Scientist: The target is the addiction module toxin RelE from Sphingomonadaceae, possibly one domain of it: MIDIQWSAPARLDLEAIDDRFSAIDLALADRIIDRIEQAGNFLCDHPSAGPKILSGAARKWRVRGAPYLLLYRVLPDRVEILRIRHDREDWDA

The starting binder is a nanobody, numbered sequentially along its chain: QVQLVESGGGLVQAGASLRLSCAASGSYVNQIRIEMGWYRQAPGKQRELVAAIAGLRNEINYADSVKGRFTISRDRAKNMVYLQMNSLKPEDTAVYYCNFGVLVRDEVYESWGQGTQVTVSS

The predicted pose of the binder on its target:
């Protein structure tokens, strides 16, 4: 079993997400955060599940039930979550 | 797996201030829903919560005996927790223990520091 690490930038991303949804509905924020955490735990069991992104060893994984992607990498002893991005990257294009 | 190193204890007179620090390192310090805090134990008494800070929203809990005098804070980037102790009283004399807790995949992981002595004289 490998561990999970949430990088400092990923923890800041998560705080911003929590702030956003807490301003709307605290229970909704709790559910969103739970789904993000569950996705990270899933990747610990299935570290290669997410496809590699073009520019390196990092991978992406869509959070089920929330509009977010995890950017992560696989290390010998852990999965490291690098960023938590809104899955609507095409919304700006 | 988590190692905790306390510092900042000592001998002071009543009314003085002290600031305790605790550095966490090792596995699980980078989890998103961690709790860190301070417990204390005086001779012949049970260990009691002093202050804890938890979760993404920095939810803080103080013992009634320290409210208004002690302030807990943390630096998530450095994995540090601090206890500012003002207006110290002789009854605050105890060994103060740093505590770390996290729930990962429905399992609780907890660790304790070695403790730092705080002595408050009249």
């Amino acid at each position: 079993m490998i561990d999970i690490q949430w990088s400092a930038p990923a923890r800041l991303d998560l705080e911003a997400i929590d702030d956003r949804f807490s301003a709307i509905d605290l229970a909704l924020a709790d559910r969103i955060i739970d789904r993000i955490e569950q996705a990270g735990n899933f990747l610990c069991d299935h570290p290669s599940a997410g496809p590699k992104i073009l520019s390196g060893a990092a991978r992406k994984w869509r959070v089920r039930g929330a509009p977010y992607l995890l950017l992560y990498r696989v290390l010998p002893d852990r999965v490291e979550i690098l960023r938590i991005r809104h899955d609507r990257e095409d919304w700006d294009a | 797996q988590v190692q905790l190193v306390e510092s900042g204890g000592g001998l002071v007179q009543a009314g003085a201030s002290l600031r305790l620090s605790c550095a966490a390192s090792g596995s699980y310090v980078n989890q998103i829903r961690i709790e860190m805090g301070w417990y204390r134990q005086a001779p012949g008494k049970q260990r009691e919560l002093v202050a804890a800070i938890a979760g993404l929203r920095n939810e803080i809990n103080y013992a009634d005996s320290v409210k208004g005098r002690f302030t807990i804070s943390r630096d998530r980037a450095k994995n540090m927790v601090y206890l500012q102790m003002n207006s110290l009283k002789p009854e605050d004399t105890a060994v103060y223990y740093c505590n770390f807790g996290v729930l990962v995949r429905d399992e609780v992981y907890e660790s304790w520091g070695q403790g730092t002595q705080v002595t408050v004289s009249s």

Colleague: Every structure and outcome here is a computed prediction, and none rests on measured binding.

Scientist: The first trial is R105->S in the binder's CDR3. The arginine rests against target M1, N41 and C44, hydrogen-bonds to the N41 backbone and forms a salt bridge with D45. What does serine do?

Colleague: It is predicted to destabilize the complex, and the binder's placement becomes uncertain. Serine is probably too short to reach those residues, and it has no charge to offer D45.

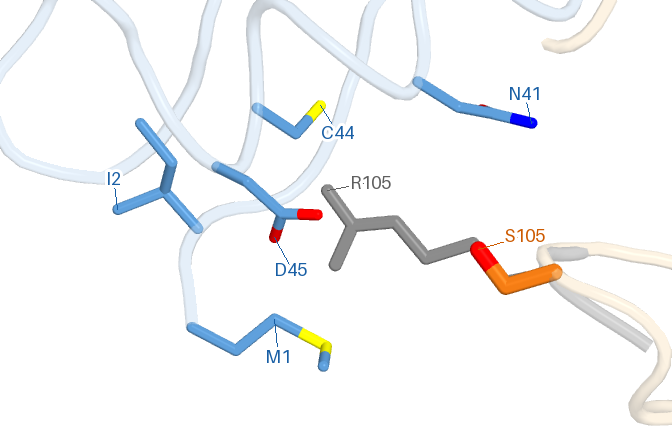
R105->S overlaid on the parent's pose near target M1, N41, C44 and D45, with the old side chain gray, the new one orange and target residues blue. Each close-up shows one of several predicted models, with close polar atoms joined by dashes; the text counts only contacts that most of the models share.

Scientist: What about L56->N in CDR2, where the binder's leucine packs against target L14, D18 and I33?

Colleague: That ranks worse, with no reliable pose. Target L14 and I33 form a greasy patch that presumably suits leucine better than a polar amide.

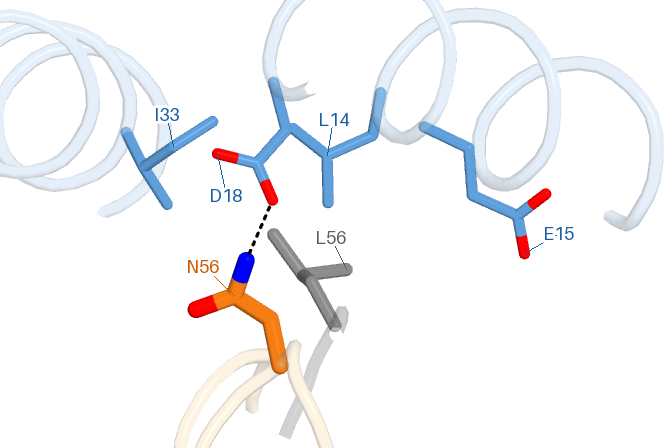
L56->N beside target L14, E15, D18 and I33.

Scientist: Also in CDR2, binder A54 makes no consistent contact with the target. How does A54->K fare?

Colleague: The modelled interaction gets much stronger, and this becomes the parent sequence. The lysine has no consistent contact either. Elsewhere, binder I32 now meets target R11 and binder R105 meets target I4, while binder R76 loses a backbone hydrogen bond with R11. These shifts don't clearly explain the gain, though added positive charge might suit this acidic face.

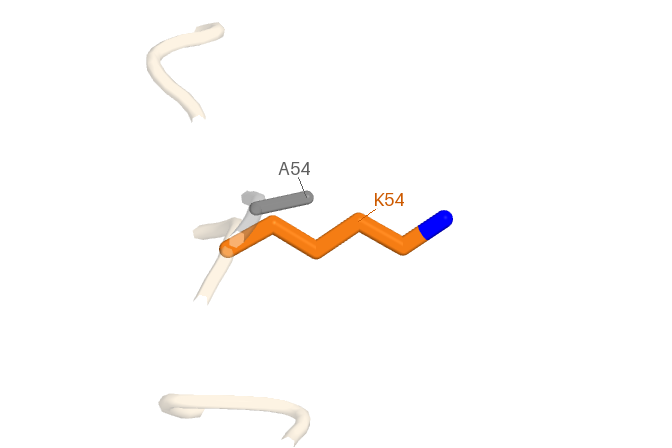
A54->K, with no target residue near enough to be drawn.

Scientist: Binder R57 in CDR2 lies against target D18 and L26 and forms salt bridges with D18 and D30. What happens with R57->N?

Colleague: It is a much poorer predicted binder, and no trustworthy pose emerges. A short, neutral amide probably cannot span the aspartates as arginine's long chain and broad, charged tip do.

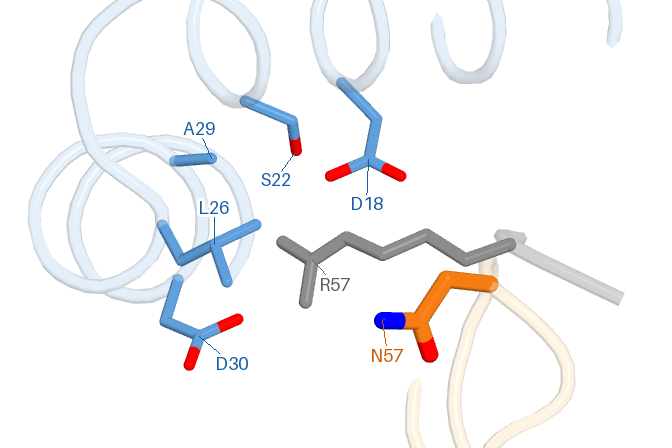
R57->N near target D18, S22, L26 and D30.

Scientist: In CDR1, binder S27 only grazes target Q5. And S27->R?

Colleague: The modelled interaction gets weaker. The arginine does contact target D3 and form a salt bridge with it, but binder I32 loses target R11, and binder R105 loses its packing on target I4 and a hydrogen bond to the I2 backbone. The new pairing seems to cost more than it adds.

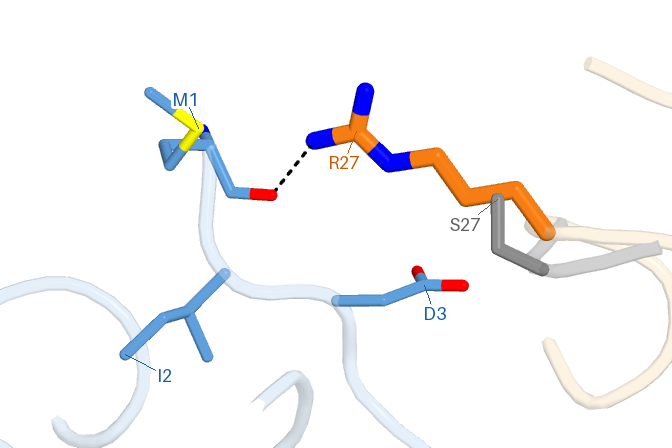
S27->R near target M1, I2 and D3, with the old binder overlaid on the new pose.

Scientist: Binder I32 in CDR1 nestles among target W6, R11, L14 and E37. What does I32->F give?

Colleague: It ranks about the same, so the parent sequence stays. Phenylalanine keeps those neighbours and also reaches target I33. The site apparently accepts a larger hydrophobic group without rewarding it.

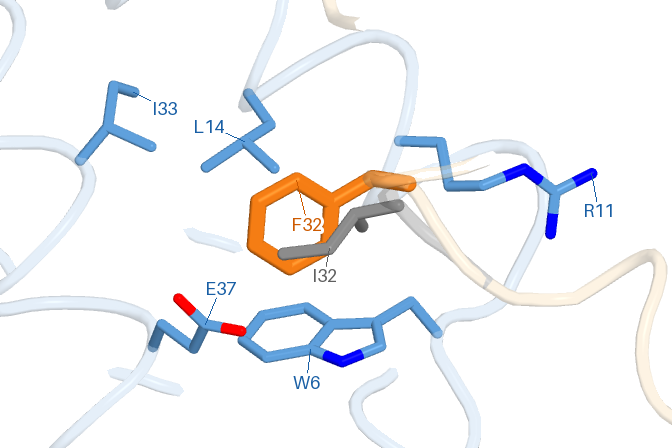
I32->F among target W6, R11, L14, I33 and E37.

Scientist: Next is R105->W. The binder's arginine now touches target M1, I4 and C44, hydrogen-bonds to the backbones of I2 and N41, and pairs with D45.

Colleague: Tryptophan is predicted to destabilize the complex severely, leaving the pose unresolved. Its rigid, neutral ring likely cannot reproduce the arginine's salt bridge and backbone hydrogen bonds.

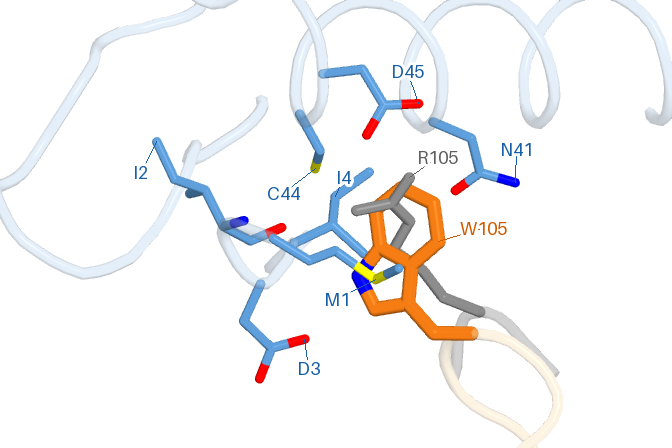
R105->W overlaid on the parent's pose near target I2, I4, N41, C44 and D45.

Scientist: How about R57->L, replacing the binder arginine that packs against target D18 and L26 and bridges D18 and D30?

Colleague: It ranks far worse, without a dependable pose. Leucine might suit target L26, but it offers the aspartates no polar partner, which probably matters more.

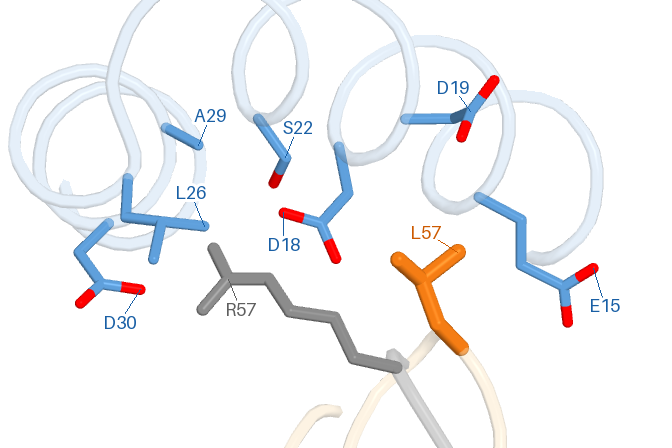
R57->L near target D18, L26 and D30.

Scientist: Binder Y28 in CDR1 has only a glancing contact with target D3. What comes of Y28->L?

Colleague: This is a better predicted binder and becomes the parent sequence, keeping K54. Leucine packs against target I2, as binder Y109 now does too. Binder R105 gives up its hydrogen bond to the I2 backbone and gains packing and a salt bridge with target D3. A compact hydrophobic side chain plausibly fits beside I2 and helps its neighbours settle.

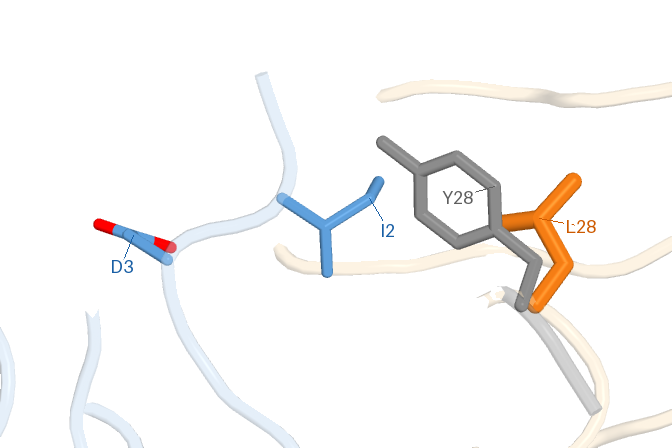
Y28->L beside target I2 and D3.

Scientist: In this parent sequence, binder R105 contacts target D3, I4, N41 and C44, with salt bridges to D3 and D45. What about R105->Y?

Colleague: The modelled interaction gets much weaker, and the docking is uncertain. Tyrosine's hydroxyl can donate a hydrogen bond, but that is presumably no substitute for a positive charge between aspartates.

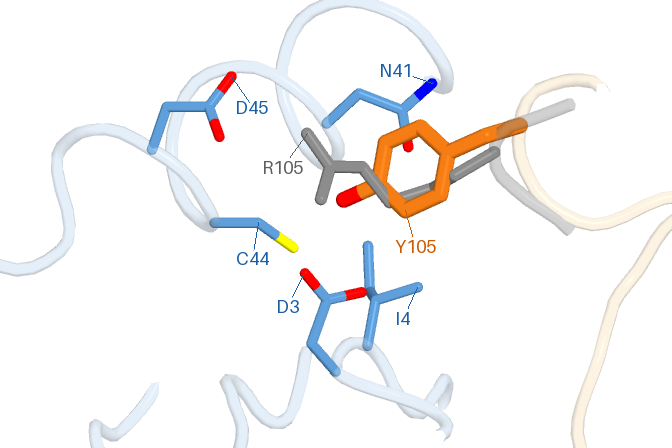
R105->Y overlaid on the parent's pose near target D3, I4, N41, C44 and D45.

Scientist: And R105->N, at the same binder position linking target D3 and D45?

Colleague: That ranks far worse, again with no reliable placement. Asparagine is polar, but it likely lacks both the reach and the charge for this site.

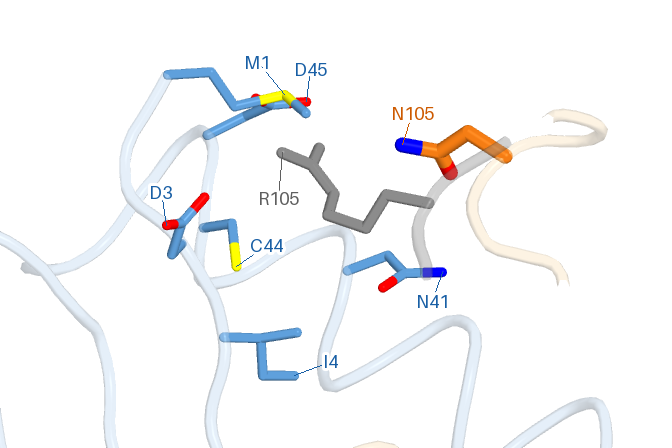
R105->N near target D3, I4, N41, C44 and D45.

Scientist: Binder R57 currently touches target D18, S22 and L26, with salt bridges to D18 and D30. How does R57->V do?

Colleague: Valine makes a poorer predicted binder. It just brushes target D18 and S22, and the salt bridges are gone, which is the likely cost. The contacts don't reveal why the drop is milder than with leucine.

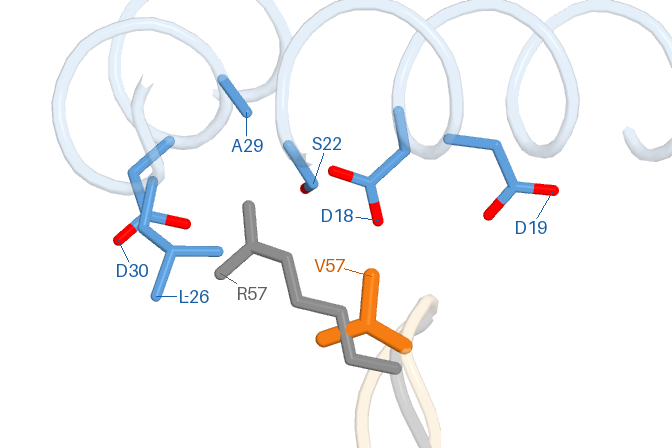
R57->V near target D18, S22, L26 and D30.

Scientist: What does R105->H do in place of the binder arginine that pairs with target D3 and D45 and lies along I4, N41 and C44?

Colleague: It is predicted to destabilize the complex greatly. Histidine scarcely reaches target N41, and binder L28 and Y109 both lose target I2. Being shorter and mostly neutral, it probably cannot anchor this region, so the neighbouring packing loosens too.

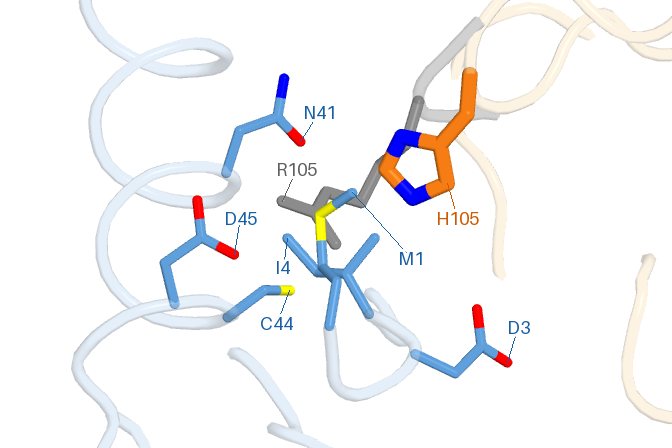
R105->H near target D3, I4, N41, C44 and D45.

Scientist: Now I32->A, where the binder's isoleucine sits against target W6, R11, L14 and E37?

Colleague: The modelled interaction gets far weaker. Alanine keeps target W6 and E37 but loses R11 and L14, and binder R105 slips off target I4. Since phenylalanine is tolerated, the site seems to need enough hydrophobic bulk more than one exact shape.

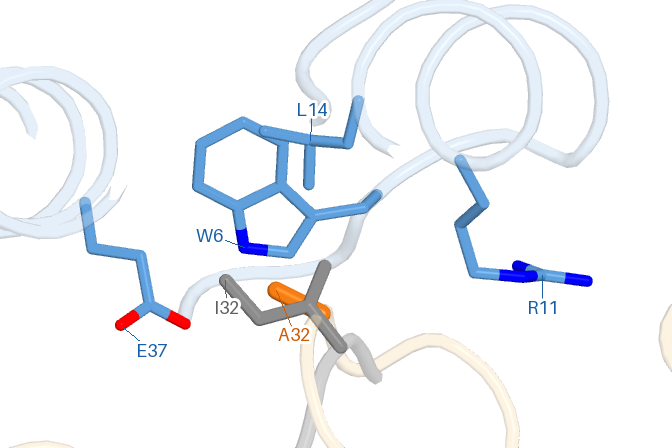
I32->A among target W6, R11, L14 and E37.

Scientist: R57->N comes up again, now on the parent sequence with L28. The binder's arginine contacts target D18, S22 and L26 and bridges D18 and D30. What happens here?

Colleague: Once more it ranks far worse. Asparagine makes only faint contact with target D18, and binder R105 loses its packing against target D3 and I4. That suggests losing the CDR2 anchor disturbs the CDR3 side too.

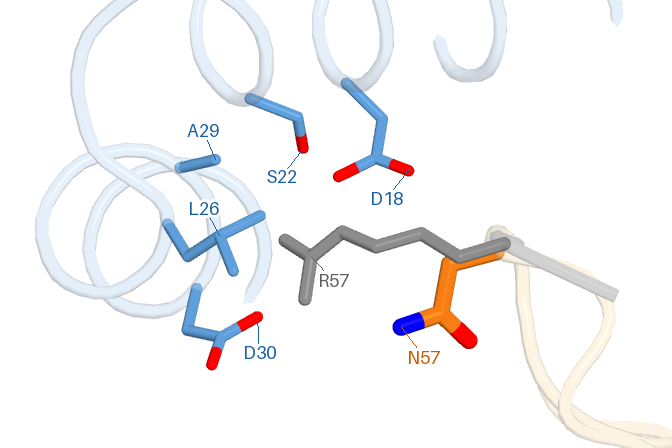
R57->N near target D18, S22, L26, A29 and D30.

Scientist: Binder R33 in CDR1 leans on target E37 and forms salt bridges with D34 and E37. What about R33->Q?

Colleague: Glutamine gives a poorer predicted binder. It still packs against target E37 and hydrogen-bonds to it, but the salt bridges disappear, and with them the link to D34. A neutral hydrogen bond apparently replaces only part of what the charge supplies.

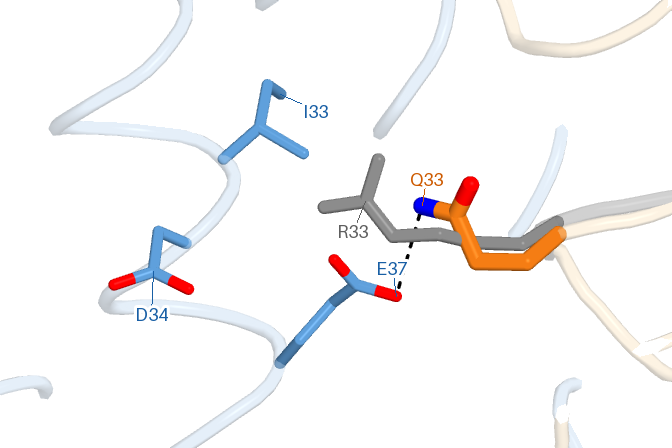
R33->Q beside target I33, D34 and E37.

Scientist: Binder Q31, also in CDR1, hydrogen-bonds to the backbone of target I4. How does Q31->R turn out?

Colleague: The mutation is predicted to destabilize the complex sharply, and no convincing pose is found. Glutamine's amide may fit the edge of that target strand in a way the longer, charged arginine cannot.

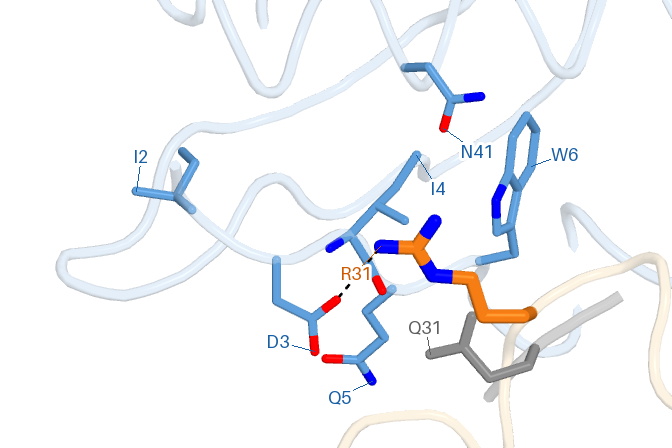
Q31->R near target I2, D3, I4, Q5 and W6.

Scientist: In CDR3, binder V104 makes only light contact with target I2 and I4. And V104->A?

Colleague: The modelled interaction gets stronger, so this becomes the parent sequence. Alanine packs against target I2, and binder Q31 now does too. Removing valine's branch may let I2 settle closer to the binder.

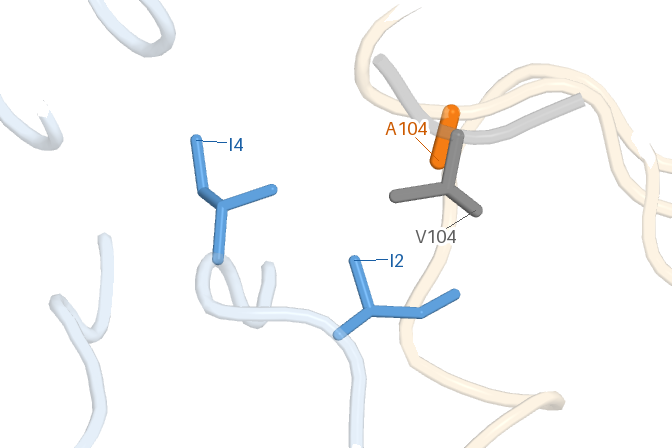
V104->A beside target I2 and I4.

Scientist: What about R57->K, with the binder's arginine resting on target D18 and L26 and pairing with D18 and D30?

Colleague: Lysine is a far poorer predicted binder, and its pose is uncertain. It keeps the positive charge, so charge alone appears insufficient. Arginine's flat guanidinium group can donate hydrogen bonds in several directions, which may be what joining these aspartates takes.

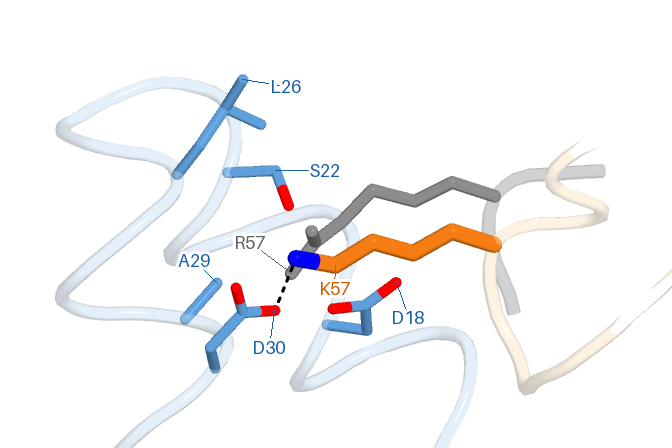
R57->K near target D18, S22, L26 and D30.

Scientist: Which design is best overall?

Colleague: The one carrying A54->K, Y28->L and V104->A. It ranks far better than the start and has a confidently predicted interface: QVQLVESGGGLVQAGASLRLSCAASGSLVNQIRIEMGWYRQAPGKQRELVAAIKGLRNEINYADSVKGRFTISRDRAKNMVYLQMNSLKPEDTAVYYCNFGVLARDEVYESWGQGTQVTVSS

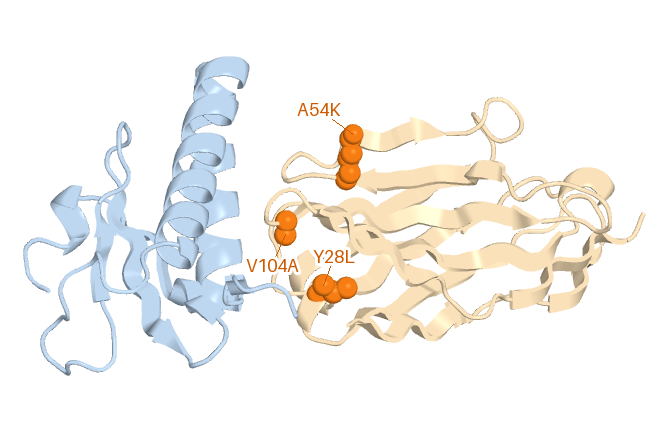
The whole final complex, with the target pale blue, the binder pale orange and side chains that differ from the start as orange spheres.

Scientist: So what does this target want from a binder?

Colleague: The predictions favor arginines facing its acidic residues: binder R57 at target D18 and D30, binder R105 at target D3 and D45, and binder R33 at target D34 and E37. Between them they favor hydrophobic side chains, with leucine at binder 56 against target L14 and I33, and isoleucine or phenylalanine at binder 32 against target W6 and L14.

Around target I2, the preference is for compact nonpolar residues, binder L28 and A104, with binder Q31 hydrogen-bonding to the target's I4 backbone. Binder K54 is favored too, though no direct contact explains it. Binder N30 meets target Q5, W6 and R11, binder R76 pairs with target E15, and binder Y109 touches target I2, but no trial tests these positions.

The predictions argue against replacing the arginines at binder 33, 57 and 105, even with lysine at 57, and against shrinking position 32 or making 56 polar. They also discourage adding arginine at binder 27 or 31, so positive charge is favored only where it fits without displacing the contacts around it.